# Mutating a nanobody against ChaB

The cation transport regulator ChaB poses a mixed chemical problem. Its largely helical site sets aromatic and small nonpolar side chains among charged ones, so a binder must cover the greasy patches while leaving each charge with water or a partner.

Target sequence: MPYKTNKDLPENVKNHLPKHAQDIFREAFNHAHEEYSDPSKRRDPDEELDTVCFKVAWAAVHNKYEKGEDKDWHRF

Starting nanobody: QLQLVESGGGLVQAGGSMRLSCAASRNDFIVVSGWHRQAPGKQRELVAKIVDDKTFYADSVKGRFTISRDNTKNTVYLQMNSLKVEDTAVYYCAAGLYMNPDTYWGQGTQVTVSS

Folding the sequences together gives this model.
Amino acid sequence: MPYKTNKDLPENVKNHLPKHAQDIFREAFNHAHEEYSDPSKRRDPDEELDTVCFKVAWAAVHNKYEKGEDKDWHRF
Amino acid sequence: QLQLVESGGGLVQAGGSMRLSCAASRNDFIVVSGWHRQAPGKQRELVAKIVDDKTFYADSVKGRFTISRDNTKNTVYLQMNSLKVEDTAVYYCAAGLYMNPDTYWGQGTQVTVSS
Repeated sequence: MPYKTNKDLPENVKNHLPKHAQDIFREAFNHAHEEYSDPSKRRDPDEELDTVCFKVAWAAVHNKYEKGEDKDWHRF
Repeated sequence: QLQLVESGGGLVQAGGSMRLSCAASRNDFIVVSGWHRQAPGKQRELVAKIVDDKTFYADSVKGRFTISRDNTKNTVYLQMNSLKVEDTAVYYCAAGLYMNPDTYWGQGTQVTVSS
């Protein structure tokens, strides 16, 4: 499990996302890390596991949150 | 660095249609693309966005606007049908990358709907 708590998340995630968005990011990243450890399950088997996990995690955040003009993230 | 260029705006009569295009200099790092608009004296608002294969629309445009992506052209489209005077605004293309929380914006294109 790459990120056990939100404290373990990358700085650009921790410093920019509200807590619930960080929970979404971490859960999606860790789940993708487990699922796509087998390269044959990836859309592109040559893509690195961490890249796949970041794409999945940020997509999961964007499904629920939008960055506003105030630079804050808001559920929509 | 990612650059976004909007095109397709202009003047259209109410009830008409218009398609906006947003050409991206790259698309291999993009996880979200979207369109926002800003009418005079108002805050910029989300109009539509596409995340992977999922689309989202503001209630005010549902059923009238369609966002789509052509990855072979690095281009995102907004098809706007049944246009209303209230749709008059500057429309901005936006994109987010998988590596950072920043939003990249185009310069905007004016859409004016006349009655």

All structures and outcomes here are computed rather than measured, with each change in binding reflecting how a prediction rates that variant's interface. Numbering runs sequentially along each chain, not by an antibody scheme. Residues belong to the nanobody unless marked as ChaB's or the target's, and CDR1 to CDR3 are its binding loops. Each step mutates the baseline, the best design so far.

## Step 1: phenylalanine 29 to glycine

What follows from removing an aromatic ring in CDR1?

Result: Predicted binding is greatly improved, and Gly29 enters the baseline. Phe29 has no stable contact with ChaB, and glycine only grazes target Lys55. Contacts explain little here; shedding an idle ring or freeing the backbone may help the loop settle.

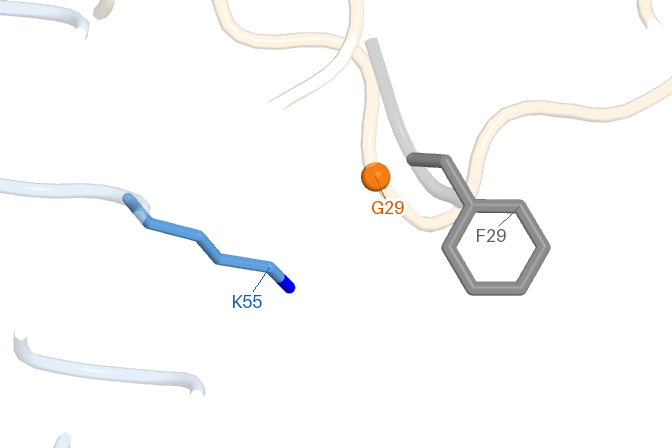
Phenylalanine 29 to glycine near ChaB Lys55, with the old side chain gray, the new residue orange and the target blue. Dashes in these pictures mark polar contacts in a single prediction; only those that persist from model to model count as bonds in the text.

## Step 2: asparagine 100 to phenylalanine

How does CDR3 respond when an amide becomes a ring?

Result: Predicted binding is sharply reduced, so Asn100 stays. Asparagine brushes ChaB Asn12 and Trp58, whereas phenylalanine finds no lasting partner, although Met99 now meets target Phe54. The ring may be too bulky for this part of the loop.

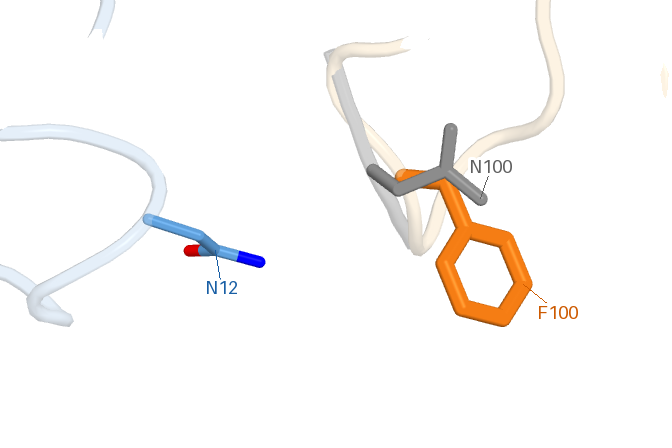
Asparagine 100 to phenylalanine, with ChaB Asn12.

## Step 3: aspartate 53 to glycine, phenylalanine 56 to asparagine

What do two smaller residues do in CDR2?

Result: The pair greatly reduces predicted binding and is dropped. No reliable bound arrangement emerges. In the baseline, Phe56 rests against ChaB Asn63 and Phe76 while Asp53 holds no contact. Losing the ring is a plausible cause, but glycine could also loosen the loop.

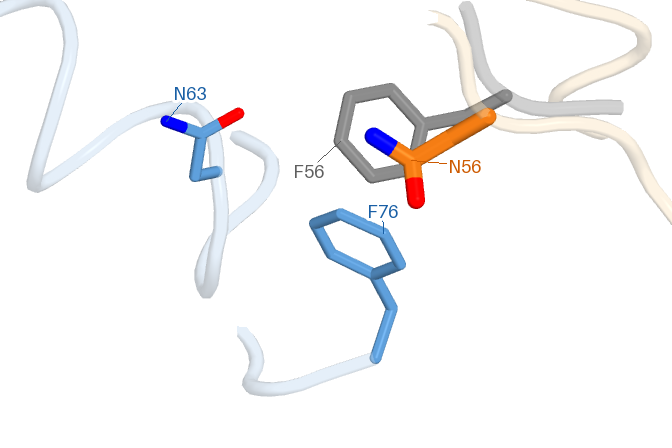
Phenylalanine 56 to asparagine, with ChaB Asn63 and Phe76.

## Step 4: tyrosine 98 to threonine, methionine 99 to asparagine, threonine 103 to tyrosine

How does this reworked CDR3 fare?

Result: Predicted binding is reduced, and the baseline stands. Thr98 keeps the backbone hydrogen bond to ChaB Trp58 but loses tyrosine's packing against target Thr51, Phe54 and Lys55. Position 99 loses its backbone bond to target Asn12. Tyr103 gains contact with ChaB His62 and a hydrogen bond to its Glu66, apparently too little to compensate.

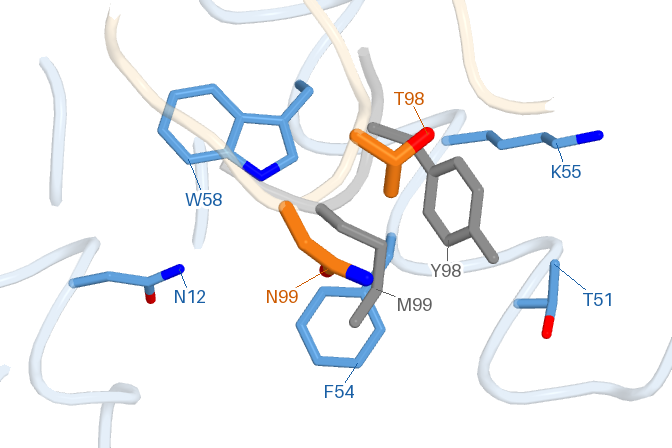
Tyrosine 98 to threonine and methionine 99 to asparagine, with ChaB Asn12, Thr51, Phe54, Lys55 and Trp58.

## Step 5: valine 32 to asparagine, methionine 99 to leucine

What comes of an amide in CDR1 and a branched chain in CDR3?

Result: Predicted binding is much reduced, and neither is kept. Asn32 retains valine's packing against ChaB His62 and adds a hydrogen bond, which may not repay the cost of taking an amide out of water. Leu99 loses the backbone bond to target Asn12, so either mutation could be responsible.

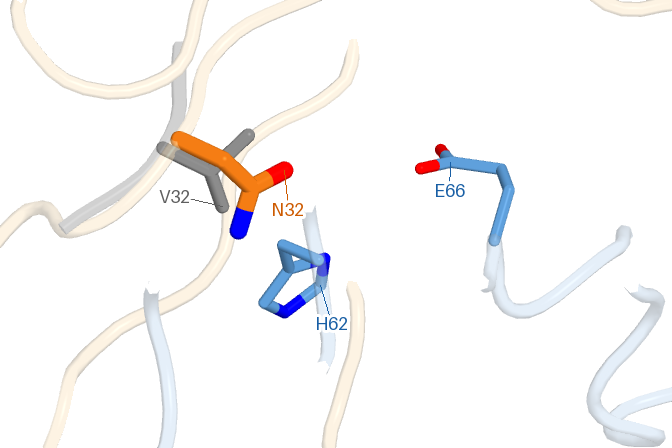
Valine 32 to asparagine, with ChaB His62 and Glu66.

## Step 6: methionine 99 to asparagine

What does this CDR3 mutation do alone?

Result: It improves predicted binding and joins the baseline. The contacts do not explain why: the backbone bond to ChaB Asn12 fades to a light touch, and Asp52 loses its salt bridge to target Arg43. A polar residue may suit this position better. The loss in step 4 therefore probably involves the other mutations made there.

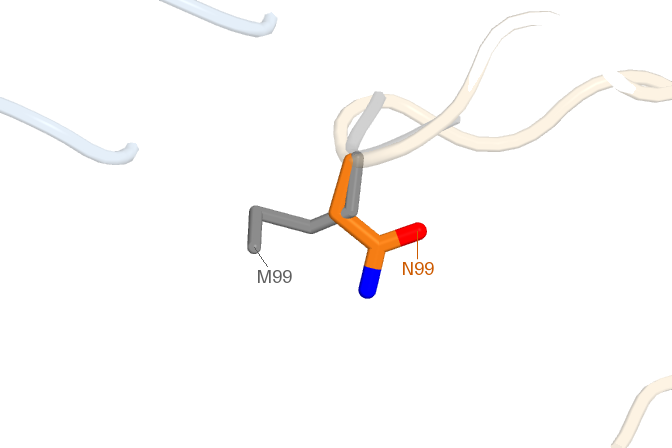
Methionine 99 to asparagine, with no target residue near enough to draw.

## Step 7: aspartate 52 to glutamate, tyrosine 98 to arginine, aspartate 102 to tyrosine

What happens with a longer acid in CDR2 and a more positive CDR3?

Result: Predicted binding is strongly reduced, and all three are discarded. The nanobody cannot be placed with confidence. Beforehand, Asp52 has no regular partner and Asp102 only skims ChaB Lys67. Replacing the well-packed Tyr98 with a positive charge near target Lys55 is thus the likeliest cause, though it is not isolated.

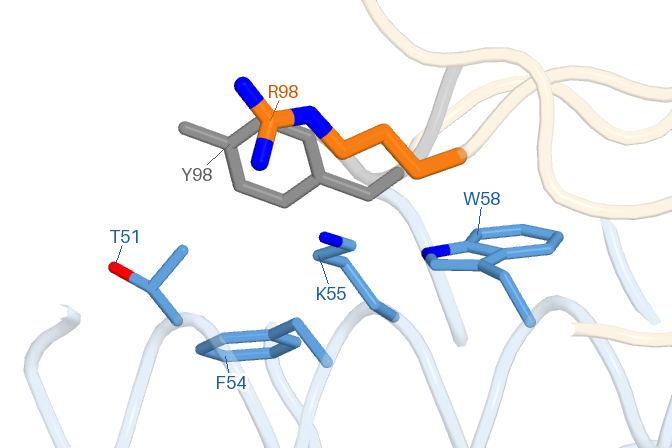
Tyrosine 98 to arginine, with ChaB Thr51, Phe54, Lys55 and Trp58.

## Step 8: valine 31 to isoleucine, aspartate 53 to proline, asparagine 100 to glycine

How does one mutation in each loop play out?

Result: Predicted binding is improved, and all three carry forward. Val31 meets ChaB Lys55, and the longer Ile31 also reaches target Trp58 and His62. Position 53 still holds no contact, and Gly100, like asparagine, lightly touches target Asn12 and Trp58. Added packing, a stiffer CDR2 or an easier CDR3 turn could each contribute.

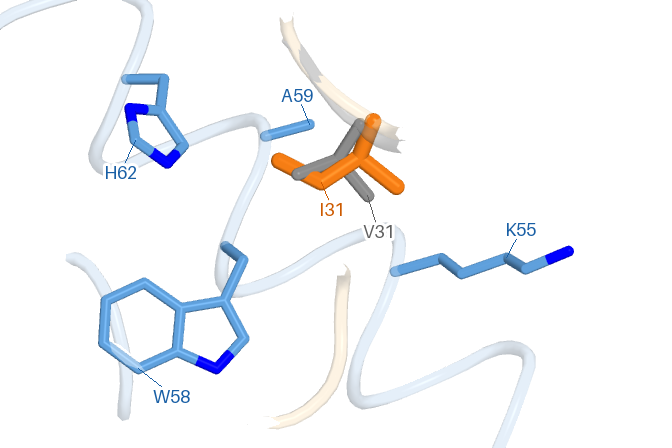
Valine 31 to isoleucine, with ChaB Lys55, Trp58, Ala59 and His62.

## Step 9: isoleucine 31 to valine, serine 33 to isoleucine

What if CDR1 carries this isoleucine two positions later?

Result: The pair improves predicted binding and gives the new baseline. Val31 keeps only the contact with ChaB Lys55, giving up target Trp58 and His62, and neither residue at 33 steadily touches the target. The contacts offer no explanation, but Ile33 may support the loop from within the nanobody.

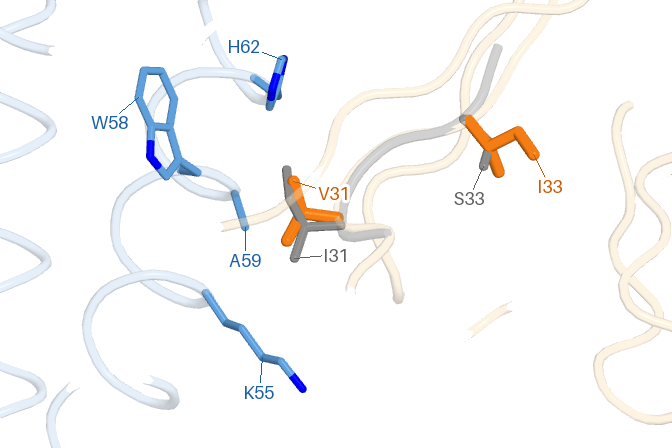
Isoleucine 31 to valine and serine 33 to isoleucine, with ChaB Lys55, Trp58, Ala59 and His62.

## Step 10: valine 51 to isoleucine, phenylalanine 56 to asparagine, tyrosine 98 to threonine

How does a longer CDR2 side chain combine with polar replacements for two rings?

Result: Predicted binding is greatly reduced, leaving the baseline in place. No dependable complex is modelled. All three original residues pack against ChaB: Val51 on its Ala59 and His62, Phe56 on its Asn63 and Phe76, and Tyr98 around its Phe54. Their shares of the loss cannot be separated.

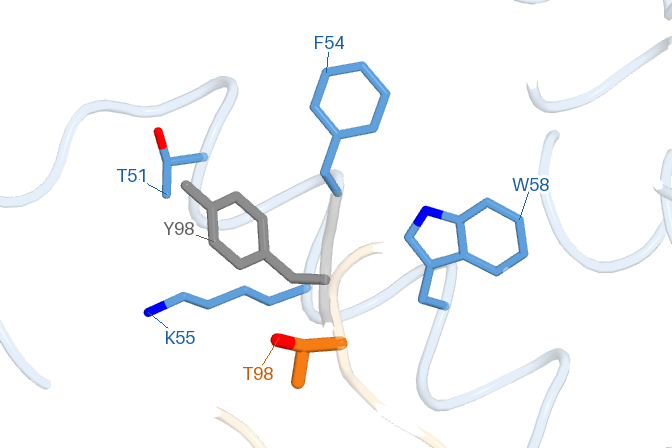
Tyrosine 98 to threonine, with ChaB Thr51, Phe54, Lys55 and Trp58.

## Step 11: glycine 100 to tyrosine

What does a ring with a hydroxyl do at this CDR3 position?

Result: It reduces predicted binding steeply, and Gly100 remains. Tyrosine trades light contact with ChaB Asn12 and Trp58 for a backbone hydrogen bond to its His62. In the framework, His36 loses its hydrogen bond to target Glu66, and Arg44 loses its backbone bond and packing with target Glu69. These distant losses suggest that the ring shifts the whole nanobody.

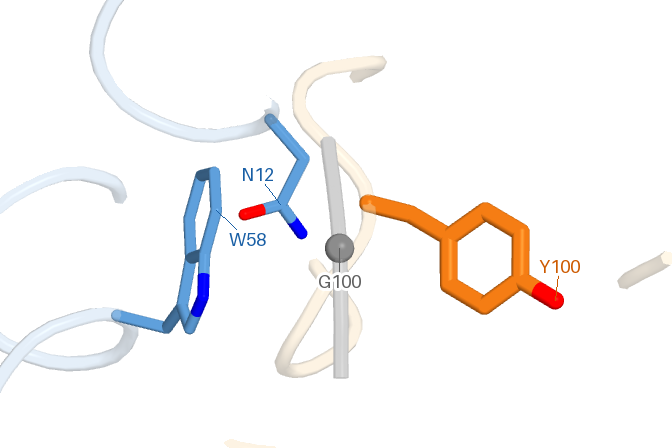
Glycine 100 to tyrosine, with ChaB Asn12 and Trp58.

## Step 12: valine 32 to histidine

How does a polar ring compare with valine in CDR1?

Result: Predicted binding is heavily reduced, so valine is retained. His32 still lies against ChaB His62 and adds a hydrogen bond to it. However, Val31 moves from target Lys55 to target Trp58 and Ala59, and Pro101 loses its backbone bond to ChaB Lys67. As in step 5, a larger or more polar residue here seems to cost more than its new bond returns.

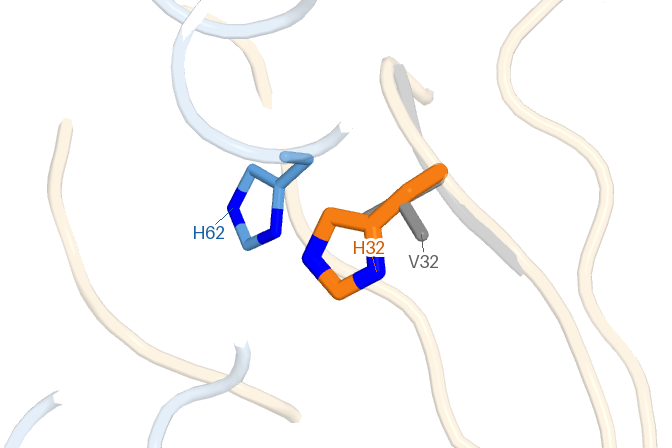
Valine 32 to histidine, with ChaB His62.

## Step 13: valine 32 to glutamine, valine 51 to tryptophan

What is the effect of enlarging valines in both CDR1 and CDR2?

Result: Predicted binding is far lower, and the pair is set aside. The variant has no convincing placement on ChaB. Both valines normally press against target His62, so larger side chains may crowd that helix.

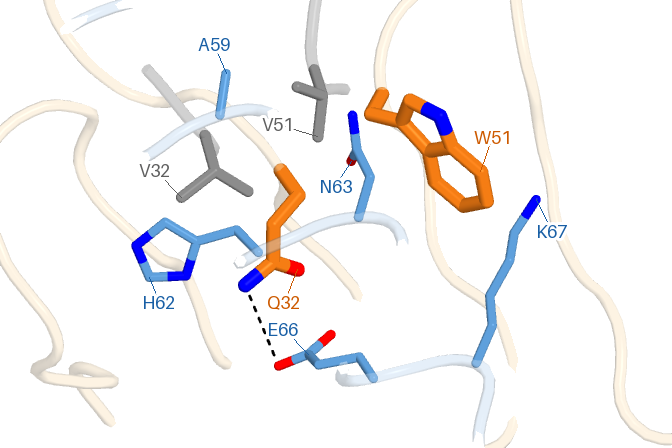
Valine 32 to glutamine and valine 51 to tryptophan, with ChaB Ala59, His62, Asn63, Glu66 and Lys67.

## Step 14: valine 51 to leucine

What difference does one extra carbon make in CDR2?

Result: Predicted binding is greatly reduced, and Val51 stays. Valine fits against ChaB Ala59 and His62, but leucine yields no trustworthy bound structure. With only alanine's methyl between it and the target backbone, this position probably has little spare room.

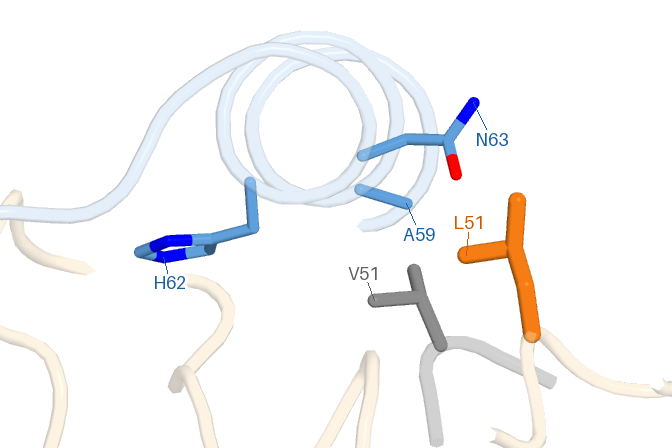
Valine 51 to leucine, with ChaB Ala59, His62 and Asn63.

## Step 15: glycine 100 to valine

How does a compact, branched residue fare in CDR3?

Result: Valine reduces predicted binding and is not kept. The faint contacts with ChaB Asn12 and Trp58 disappear, as does a backbone hydrogen bond that Asn99 makes to target Asn12 in this baseline. Branching may restrict a turn that glycine allows.

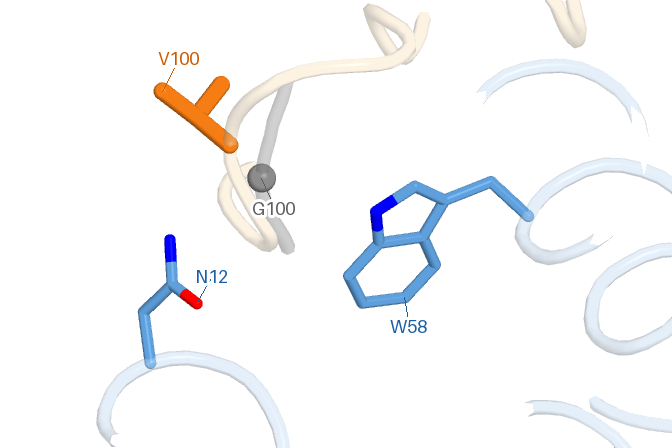
Glycine 100 to valine, with ChaB Asn12 and Trp58.

## Step 16: valine 51 to isoleucine

What if this CDR2 residue grows but keeps valine's branching?

Result: Predicted binding is sharply reduced, and the baseline holds. Ile51 sits against ChaB Asn63 instead of its Ala59 and His62. Phe56 loses contact with that asparagine, and Lys49 loses its hydrogen bond to the backbone of target Tyr65. One added carbon appears enough to disturb the neighbours.

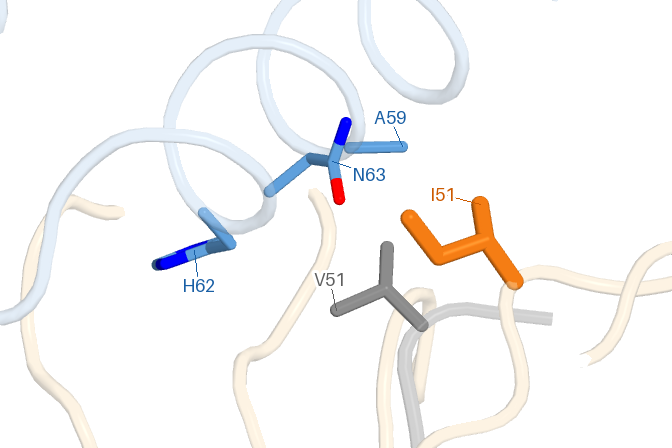
Valine 51 to isoleucine, with ChaB Ala59, His62 and Asn63.

## Step 17: phenylalanine 56 to valine, tyrosine 98 to leucine, glycine 100 to serine

What happens when rings in CDR2 and CDR3 turn aliphatic and a serine is added?

Result: Together they strongly reduce predicted binding, and none is adopted. The binding position becomes uncertain. Valine and leucine may not reproduce the flat packing against ChaB Phe76 and Phe54, respectively, though serine could also alter the loop.

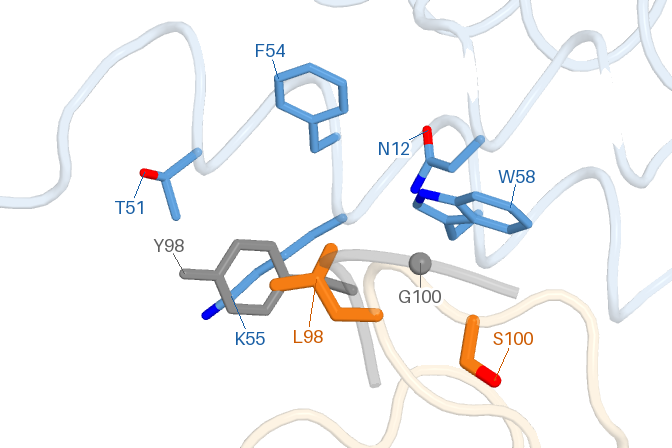
Tyrosine 98 to leucine and glycine 100 to serine, with ChaB Asn12, Thr51, Phe54, Lys55 and Trp58.

## The best design

The baseline from step 9 ranks highest, with a confidently modelled interface and predicted binding greatly improved over the start. It carries Gly29, Ile33, Pro53, Asn99 and Gly100.

Final nanobody: QLQLVESGGGLVQAGGSMRLSCAASRNDGIVVIGWHRQAPGKQRELVAKIVDPKTFYADSVKGRFTISRDNTKNTVYLQMNSLKVEDTAVYYCAAGLYNGPDTYWGQGTQVTVSS

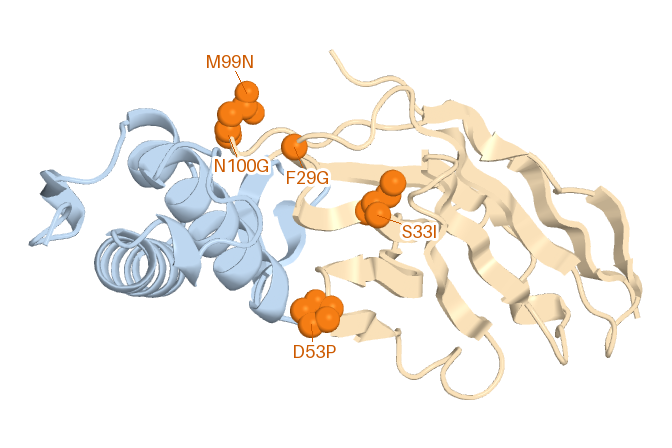
The final complex, with ChaB pale blue, the nanobody pale orange and side chains that differ from the start as orange spheres.

## What ChaB wants from a binder

The predictions favor compact nonpolar residues against the target helix: Val31 on ChaB Lys55, Val32 on its His62, and Val51 on its Ala59 and His62. They also appear to favor flanking aromatics, Phe56 on target Asn63 and Phe76 and Tyr98 on target Thr51, Phe54 and Lys55, although neither ring is replaced alone.

Polar contacts complete the modelled interface. His36 and Lys49 engage ChaB Glu66, Arg44 pairs with its Glu69, and Asp52 with its Arg43. Asn99 makes a backbone bond to target Asn12, while Pro101 rests on target Asn12, His16 and Trp58.

The favored mutations lie where direct contact is light or absent, which suggests that they work through loop shape. The predictions favor glycine over phenylalanine at 29 and asparagine over methionine at 99. They disfavor enlarging Val51, placing polar residues at 32, and putting rings or valine at 100, even when the mutation adds a hydrogen bond.